# Fitting a Helical Minibinder to FliT

The flagellar protein FliT posed a problem of mixed chemistry: its helices presented leucine, valine and methionine side chains interspersed with glutamates, lysines and arginines. Covering nonpolar surface generally favors association, but covering a charge strips away water that must be compensated for.

Target sequence: MERHQHLLSEYQQILTLSEQMLMLATVENWNALVDLEMTYLKAVENTANITISSCTSPVLQELLRQKLRSILENEIEIKRLLQRRLDKLSELVGQSTRQQAVNRTYGQFPDQALLLGETQ

Starting binder sequence: MSKQQQYLVLFIEFHDAWYDFVIATSIRKAIGAGNKEVNKNWLEARRTFKRKLRKLMKFLKENS

Predicted complex (target, then binder):
């Protein structure tokens, strides 16, 4: 019972944070969104090792599934808004890329950092 | 790529990995963990989700 109440509380925290993040993305307050992100990711990480199926209560399992569905619906919309922002930023960087190419003969992004990130 | 662009790419990758992990978990529950192919796909989805989550968290920590 205590474990199930803790899990419900964790999913509610994630849902509340996802609603806040969706609002911030909707009003294009990107700095506030980034500030909230670590708290959100920690909450998601805390639930990753606990499955809904470990609950013996069918009622509690359904409540958790409803919260997870709502969270993922928010995530879909946040993703859509972030992709739109990414496309806009990519357009602006493209406008400035010609200036950097005049100054250098190779790309700006260190491939070495990406390779090291993958090997972790 | 700007710091904001890097964040957006990493977040989108995390979202996709999390969604895939949720789907794989639902399939594993429905078919059963004893199915080797289903369990292998679930383990791969879980590993990818954890990797993308940790990569995004590392990025945020390093650029806060």
């Amino acid at each position: 019972m205590e474990r199930h109440q803790h899990l419900l509380s964790e999913y509610q925290q994630i849902l509340t944070l996802s609603e806040q993040m969706l609002m911030l993305a909707t009003v294009e307050n990107w700095n506030a969104l980034v500030d909230l992100e670590m708290t959100y990711l920690k909450a998601v990480e805390n639930t990753a090792n606990i499955t809904i199926s470990s609950c013996t209560s069918p009622v509690l399992q359904e409540l958790l599934r409803q919260k997870l569905r709502s969270i993922l619906e928010n995530e879909i919309e946040i993703k859509r808004l972030l992709q739109r922002r990414l496309d806009k930023l990519s357009e602006l960087v493209g406008q400035s890329t010609r200036q950097q190419a005049v100054n250098r003969t190779y790309g700006q992004f260190p491939d070495q950092a990406l390779l090291l990130g993958e090997t972790q | 790529m700007s710091k904001q662009q890097q964040y957006l790419v990493l977040f989108i990758e995390f979202h996709d990995a999390w969604y895939d992990f949720v789907i794989a978990t639902s399939i594993r529950k429905a078919i059963g963990a004893g199915n080797k192919e289903v369990n292998k796909n679930w383990l791969e989805a879980r590993r990818t989700f954890k990797r993308k989550l940790r990569k995004l968290m590392k990025f945020l920590k390093e650029n806060s």

This 64-residue minibinder met the site with two helices. All structures and changes in binding described here came from computation, and none from experiment. Each design added one mutation to the best design so far and was compared with it.

## Around the target's Ala48

The first design, F21L, replaced a helix 1 phenylalanine that had no lasting contact with FliT. With this mutation, predicted affinity fell. Leu21 made no lasting contact either, but the binder shifted on the target. Direct contacts did not explain the loss, though the ring may have supported the binder's own structure.

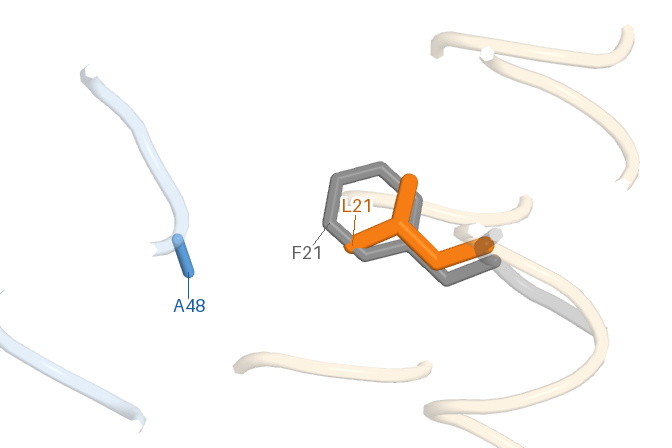
F21L near the target's Ala48, with the old side chain in gray, the new one in orange and the target in blue. In every panel, a dashed line is a polar contact in that particular model; the text goes by what most predictions agree on, which may be fewer bonds.

K50Y changed a helix 2 lysine that only grazed the target's Asn49. The computed outcome for engagement was an improvement, and the mutation was carried forward. Tyr50 rested against FliT's Ala48 and hydrogen-bonded to Asn49, while the binder's Ile12 gained contact with the target's Leu82. Tyrosine probably suited this spot by combining a ring for packing with a polar tip.

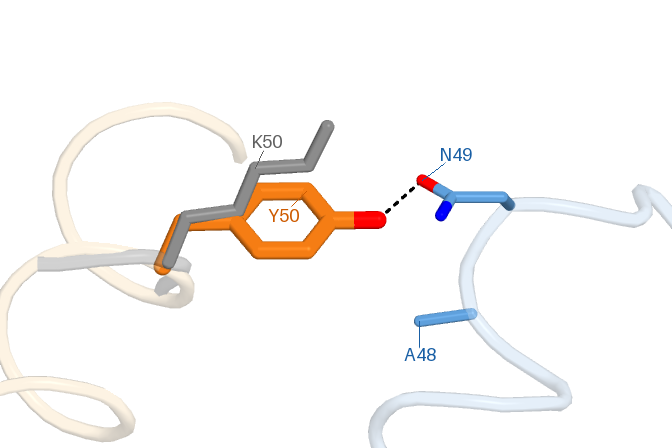
K50Y beside the target's Ala48 and Asn49.

## Near the binder's termini

Q5E placed a charge where the binder's Gln5 lay against FliT's Leu86 and Leu89. Following this mutation, the modelled complex was about equally stable, and glutamine stayed. Glu5 preserved both contacts and hydrogen-bonded to the backbone of the target's Ser90, a gain perhaps offset by the cost of partly dehydrating a carboxylate.

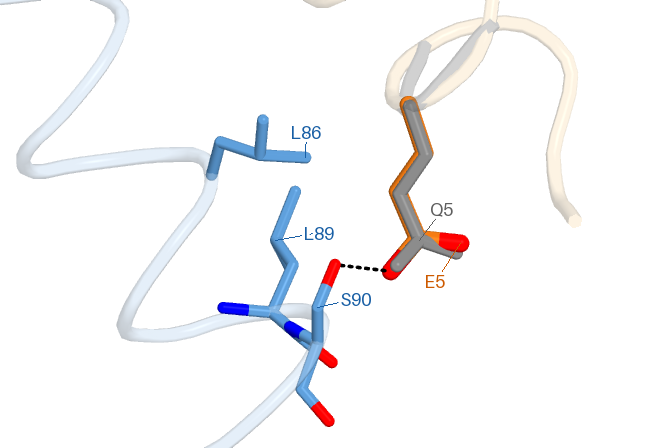
Q5E by the target's Leu86, Leu89 and Ser90, with the old binder overlaid on the new pose.

L60V shortened a helix 2 leucine that touched the target's Glu37 and Met38. The point to note was that it weakened the predicted interaction. Val60 still reached both residues, but the binder's Lys61 lost contact with Met38. The smaller side chain may have made this end fit less snugly.

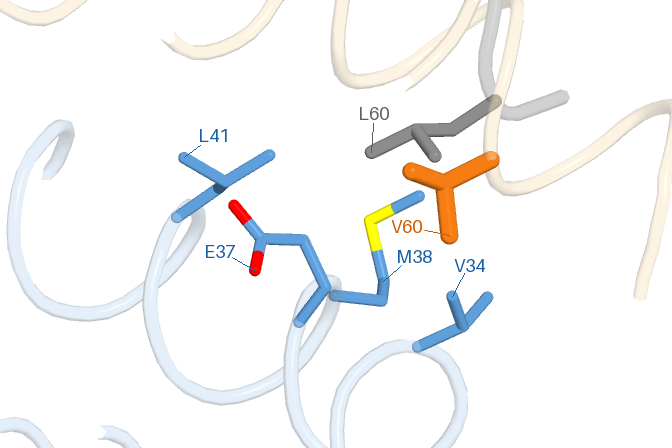
L60V with the target's Val34, Glu37, Met38 and Leu41.

## The nonpolar faces

F49V removed a helix 2 ring that covered FliT's Val44 and Ala48. Upon this mutation, the complex was predicted to form far less readily. Val49 had no persistent target contact, and the binder moved. Its Trp18 left the target's Ile71, and its Arg54 lost a salt bridge to Glu45. New contacts, from Trp18 to the target's Glu75 and from the binder's Phe21 to Ala48, evidently did not compensate. Phe49 probably helped seat both helices.

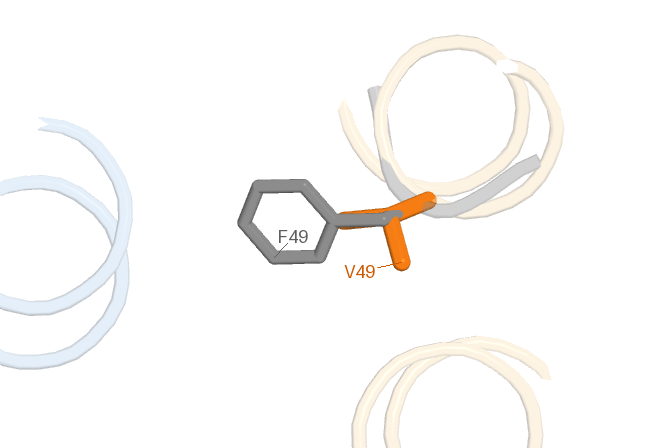
F49V, with the old binder overlaid on the new pose and no target residue near enough to draw.

I12L moved the branch point of a helix 1 side chain nestled among the target's Lys79, Leu82 and Gln83. With leucine there, computed affinity dropped. Leu12 retained Lys79 and Gln83 but lost Leu82. Because leucine and isoleucine are isomers, shape was the likely cause.

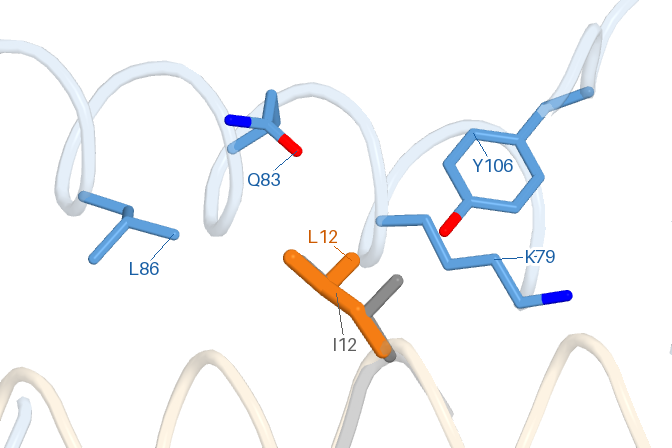
I12L by the target's Lys79, Gln83, Leu86 and Tyr106, with the old binder superimposed on the new pose.

Q5L put a hydrocarbon in place of the glutamine touching FliT's Leu86 and Leu89. The predicted outcome was a loss of engagement. Leu5 touched only Leu86. The binder's Gln4 also lost its hydrogen bond to the target's Arg85, and its Arg54 no longer paired with Glu45. Despite the nonpolar neighbors, a longer, polar-tipped side chain apparently fitted better.

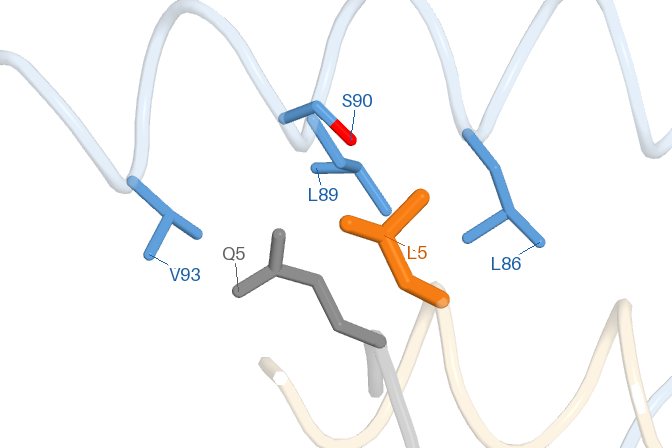
Q5L with the target's Leu86, Leu89, Ser90 and Val93.

I12V trimmed one carbon from the isoleucine contacting the target's Lys79, Leu82 and Gln83. Following the change, the modelled complex was less stable. Val12 met FliT's Leu86 instead, and the binder shifted, separating its Gln5, Tyr7 and Leu8 from the target's Leu89, Val34 and Leu82, respectively. Together with I12L, this suggested that both isoleucine's length and its branching mattered.

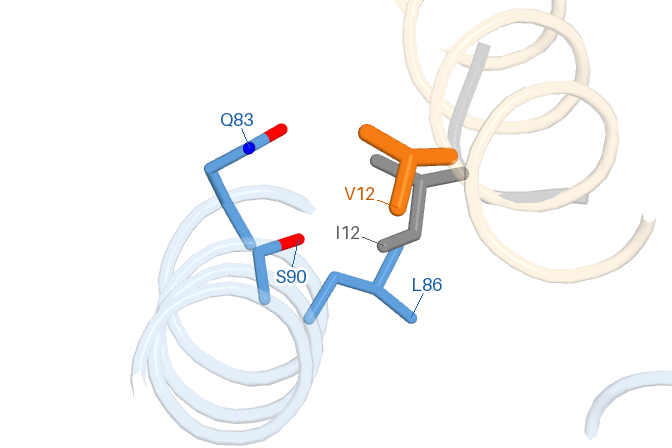
I12V near the target's Gln83, Leu86 and Ser90, with the old binder laid over the new pose.

F14W enlarged a helix 1 ring that leaned on FliT's Leu41. What mattered here was that the predicted interaction remained about the same, so phenylalanine stayed. Trp14 reached the target's Tyr40 and Val44 as well as Leu41. The contacts did not explain why wider coverage brought no benefit.

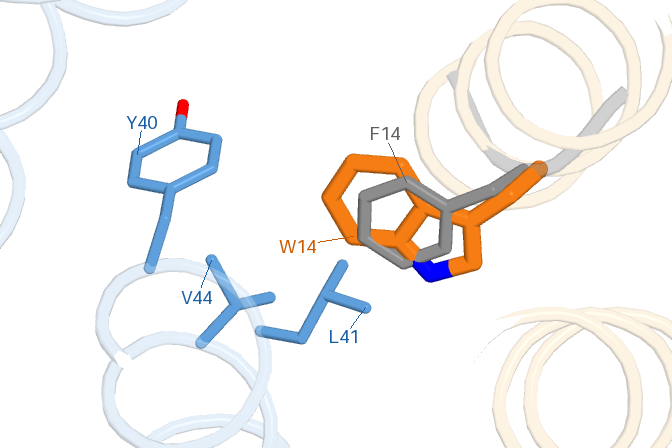
F14W by the target's Tyr40, Leu41 and Val44, with the old binder overlaid on the new pose.

## Helix 1 and the target's charged residues

H15V replaced a histidine that lay against the target's Glu75 and hydrogen-bonded to it. Upon this mutation, the complex was expected to form more readily, and this became the best design so far. Val15 gave up the hydrogen bond but touched both Glu75 and Lys79, while the binder's Trp18 gained FliT's Leu72. Charged side chains have hydrocarbon stems, and packing against these was plausibly worth more than the polar bond.

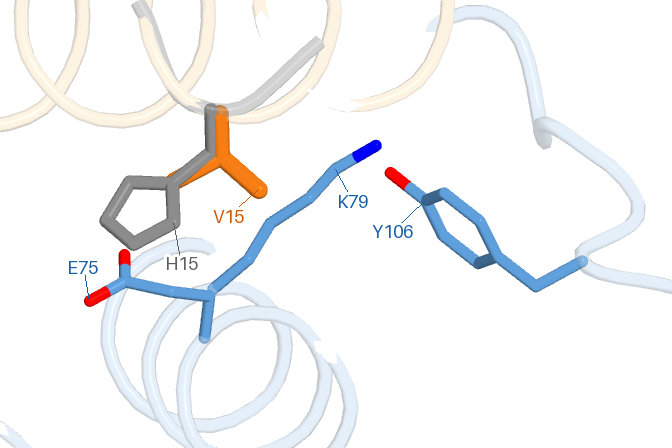
H15V among the target's Glu75, Lys79 and Tyr106, with the old binder superimposed on the new pose.

K29S exchanged a lysine near the target's Arg65 for a small, neutral residue. With serine there, predicted affinity rose, and the mutation was kept. Ser29 had no regular partner on FliT, while the binder's Asp16 gained packing against the target's Lys79. Relief of repulsion between two positive charges was the likeliest reason.

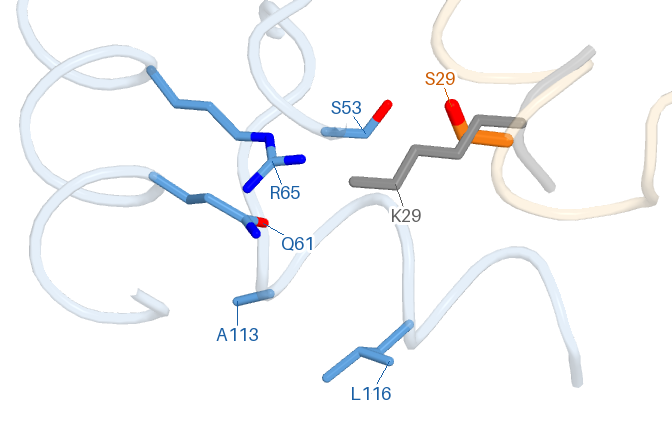
K29S with the target's Ser53, Gln61, Arg65, Ala113 and Leu116.

V15H returned histidine to the position where valine touched FliT's Glu75 and Lys79. The computed result was poorer engagement. His15 recovered the hydrogen bond to Glu75 but lost Lys79. The binder also moved, parting its Tyr7 from the target's Leu33 and breaking a salt bridge between its Asp16 and the target's Arg104. Compact packing again seemed preferable here.

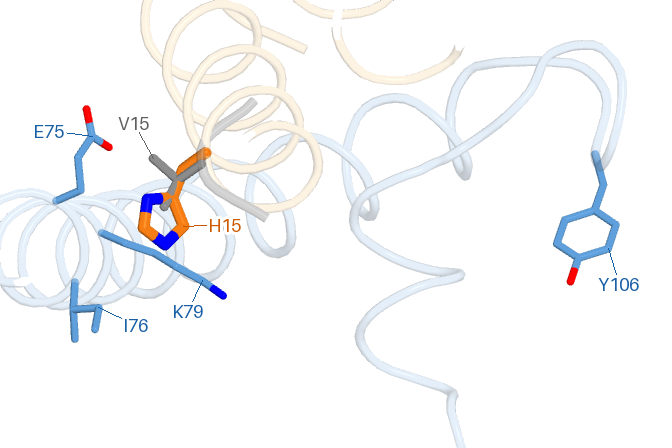
V15H beside the target's Glu75, Ile76, Lys79 and Tyr106.

F11R introduced a charge in place of a ring contacting the target's Met21, Glu37, Ile78 and Leu82. Following this mutation, the modelled complex was more stable, and arginine was carried forward. Arg11 lost Met21 and Ile78, still lay along Glu37 and Leu82, and formed salt bridges with FliT's Glu37 and Glu75. Its stem apparently preserved enough packing while its tip satisfied both acids, outweighing contacts also lost by the binder's Tyr7 and Asp16.

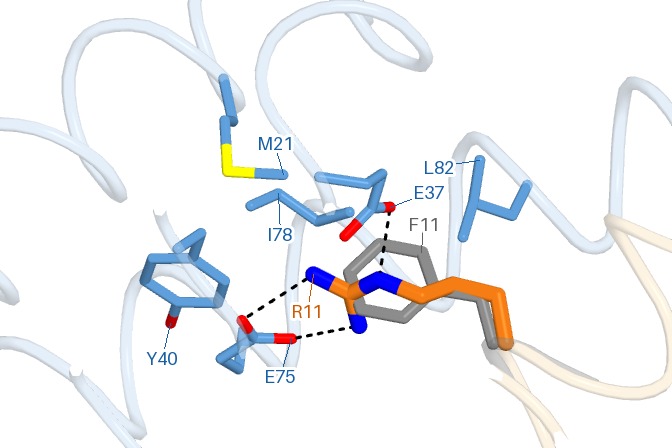
F11R among the target's Met21, Glu37, Tyr40, Glu75, Ile78 and Leu82.

## Helix 2 and the neighboring N-terminus

L53N put an amide where leucine rested on the target's Leu41 and Glu45. The thing to know was that it left the predicted interaction essentially unchanged, so leucine remained. Asn53 lost Glu45 but still touched Leu41 and hydrogen-bonded to its backbone. The binder's Phe14 and Tyr50 gained FliT's Val44 and Glu45, respectively, so gains and losses may have cancelled.

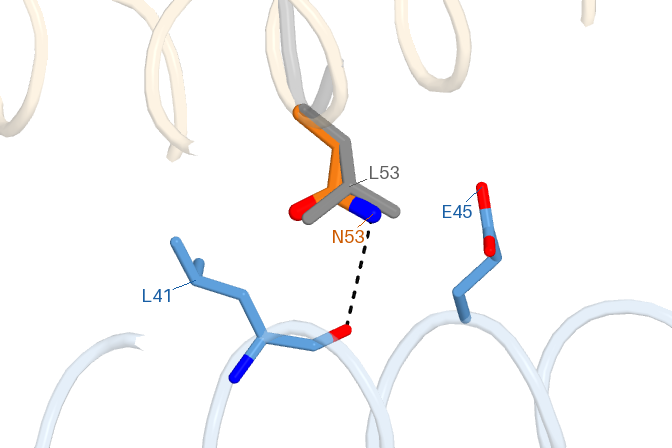
L53N by the target's Leu41 and Glu45, with the old binder laid over the new pose.

L60I reshaped a leucine that, in the best design so far, touched only FliT's Glu37. Upon this mutation, the complex was predicted to form about as readily, and the change was not adopted. Ile60 contacted the target's Glu37 and Met38. Since isoleucine branches like valine, the earlier loss with L60V probably reflected size.

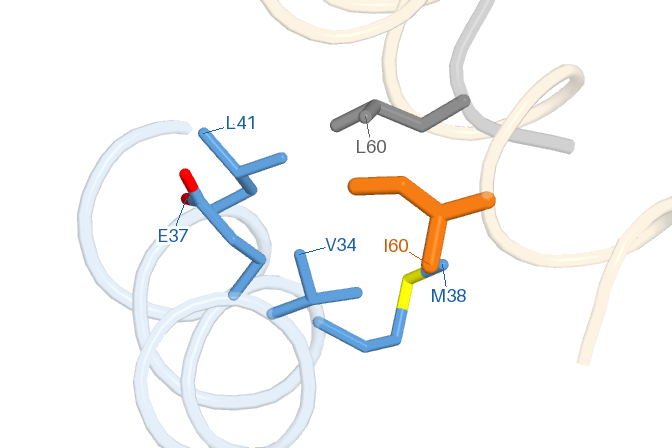
L60I with the target's Val34, Glu37, Met38 and Leu41.

M1I altered the binder's first residue, in a loop with no sustained target contact. With isoleucine there, computed affinity stayed about where it was, and methionine was retained. Ile1 likewise found no consistent partner, presumably because it lay outside the interface.

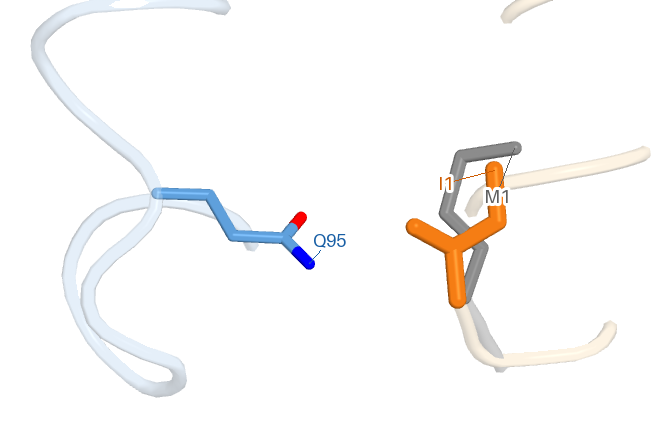
M1I near the target's Gln95, with the old binder overlaid on the new pose.

M57R replaced a methionine lying across FliT's Met38 and Leu41. The predicted outcome was no appreciable change in engagement, and the mutation was set aside. Arg57 kept Met38, lost Leu41 and formed a salt bridge with the target's Glu45. The binder's Gln4 gained the target's Trp30, but its Leu53 lost Leu41 and its Arg54 lost Glu45. One salt bridge seemed simply to have replaced another.

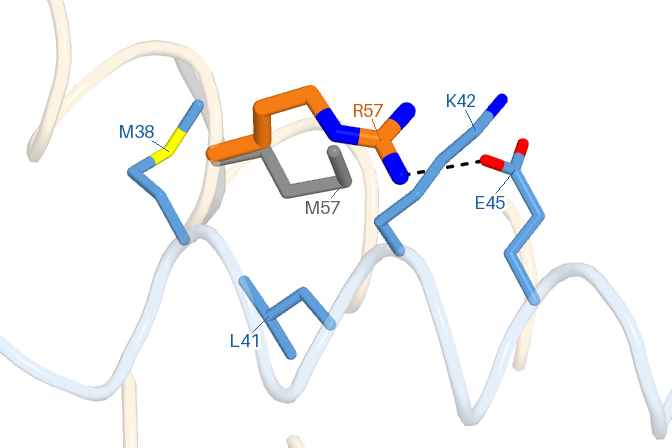
M57R beside the target's Met38, Leu41, Lys42 and Glu45.

## The interface as a whole

The best design overall carried F11R/H15V/K29S/K50Y and was predicted to bind far better than the starting design.

Its sequence: MSKQQQYLVLRIEFVDAWYDFVIATSIRSAIGAGNKEVNKNWLEARRTFYRKLRKLMKFLKENS

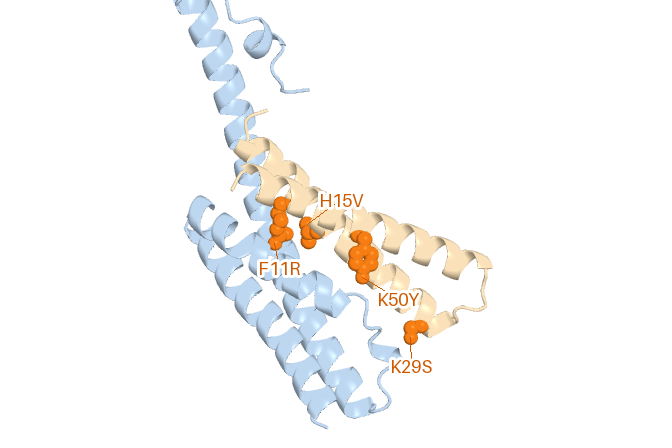
The whole final complex, with FliT in pale blue, the binder in pale orange and the side chains of F11R/H15V/K29S/K50Y as orange spheres.

The predictions favored a binder with closely fitted nonpolar anchors: Phe49 over the target's Val44 and Ala48, Ile12 against its Leu82, and a leucine-sized residue at binder position 60. The binder's Tyr7, Leu8, Trp18 and Val22 also lined the interface, but were never varied. Around these, the models preferred Arg11 between FliT's Glu37 and Glu75, compact Val15 against its Glu75 and Lys79, Tyr50 beside its Asn49, and glutamine or glutamate at binder position 5. Binder positions 1, 14, 53 and 57 tolerated the substitutions tried.

The predictions argued against shrinking the binder's residues 12, 21, 49 or 60, placing leucine at 5 or 12, restoring histidine at 15, or leaving a positive charge at 29 next to the target's Arg65.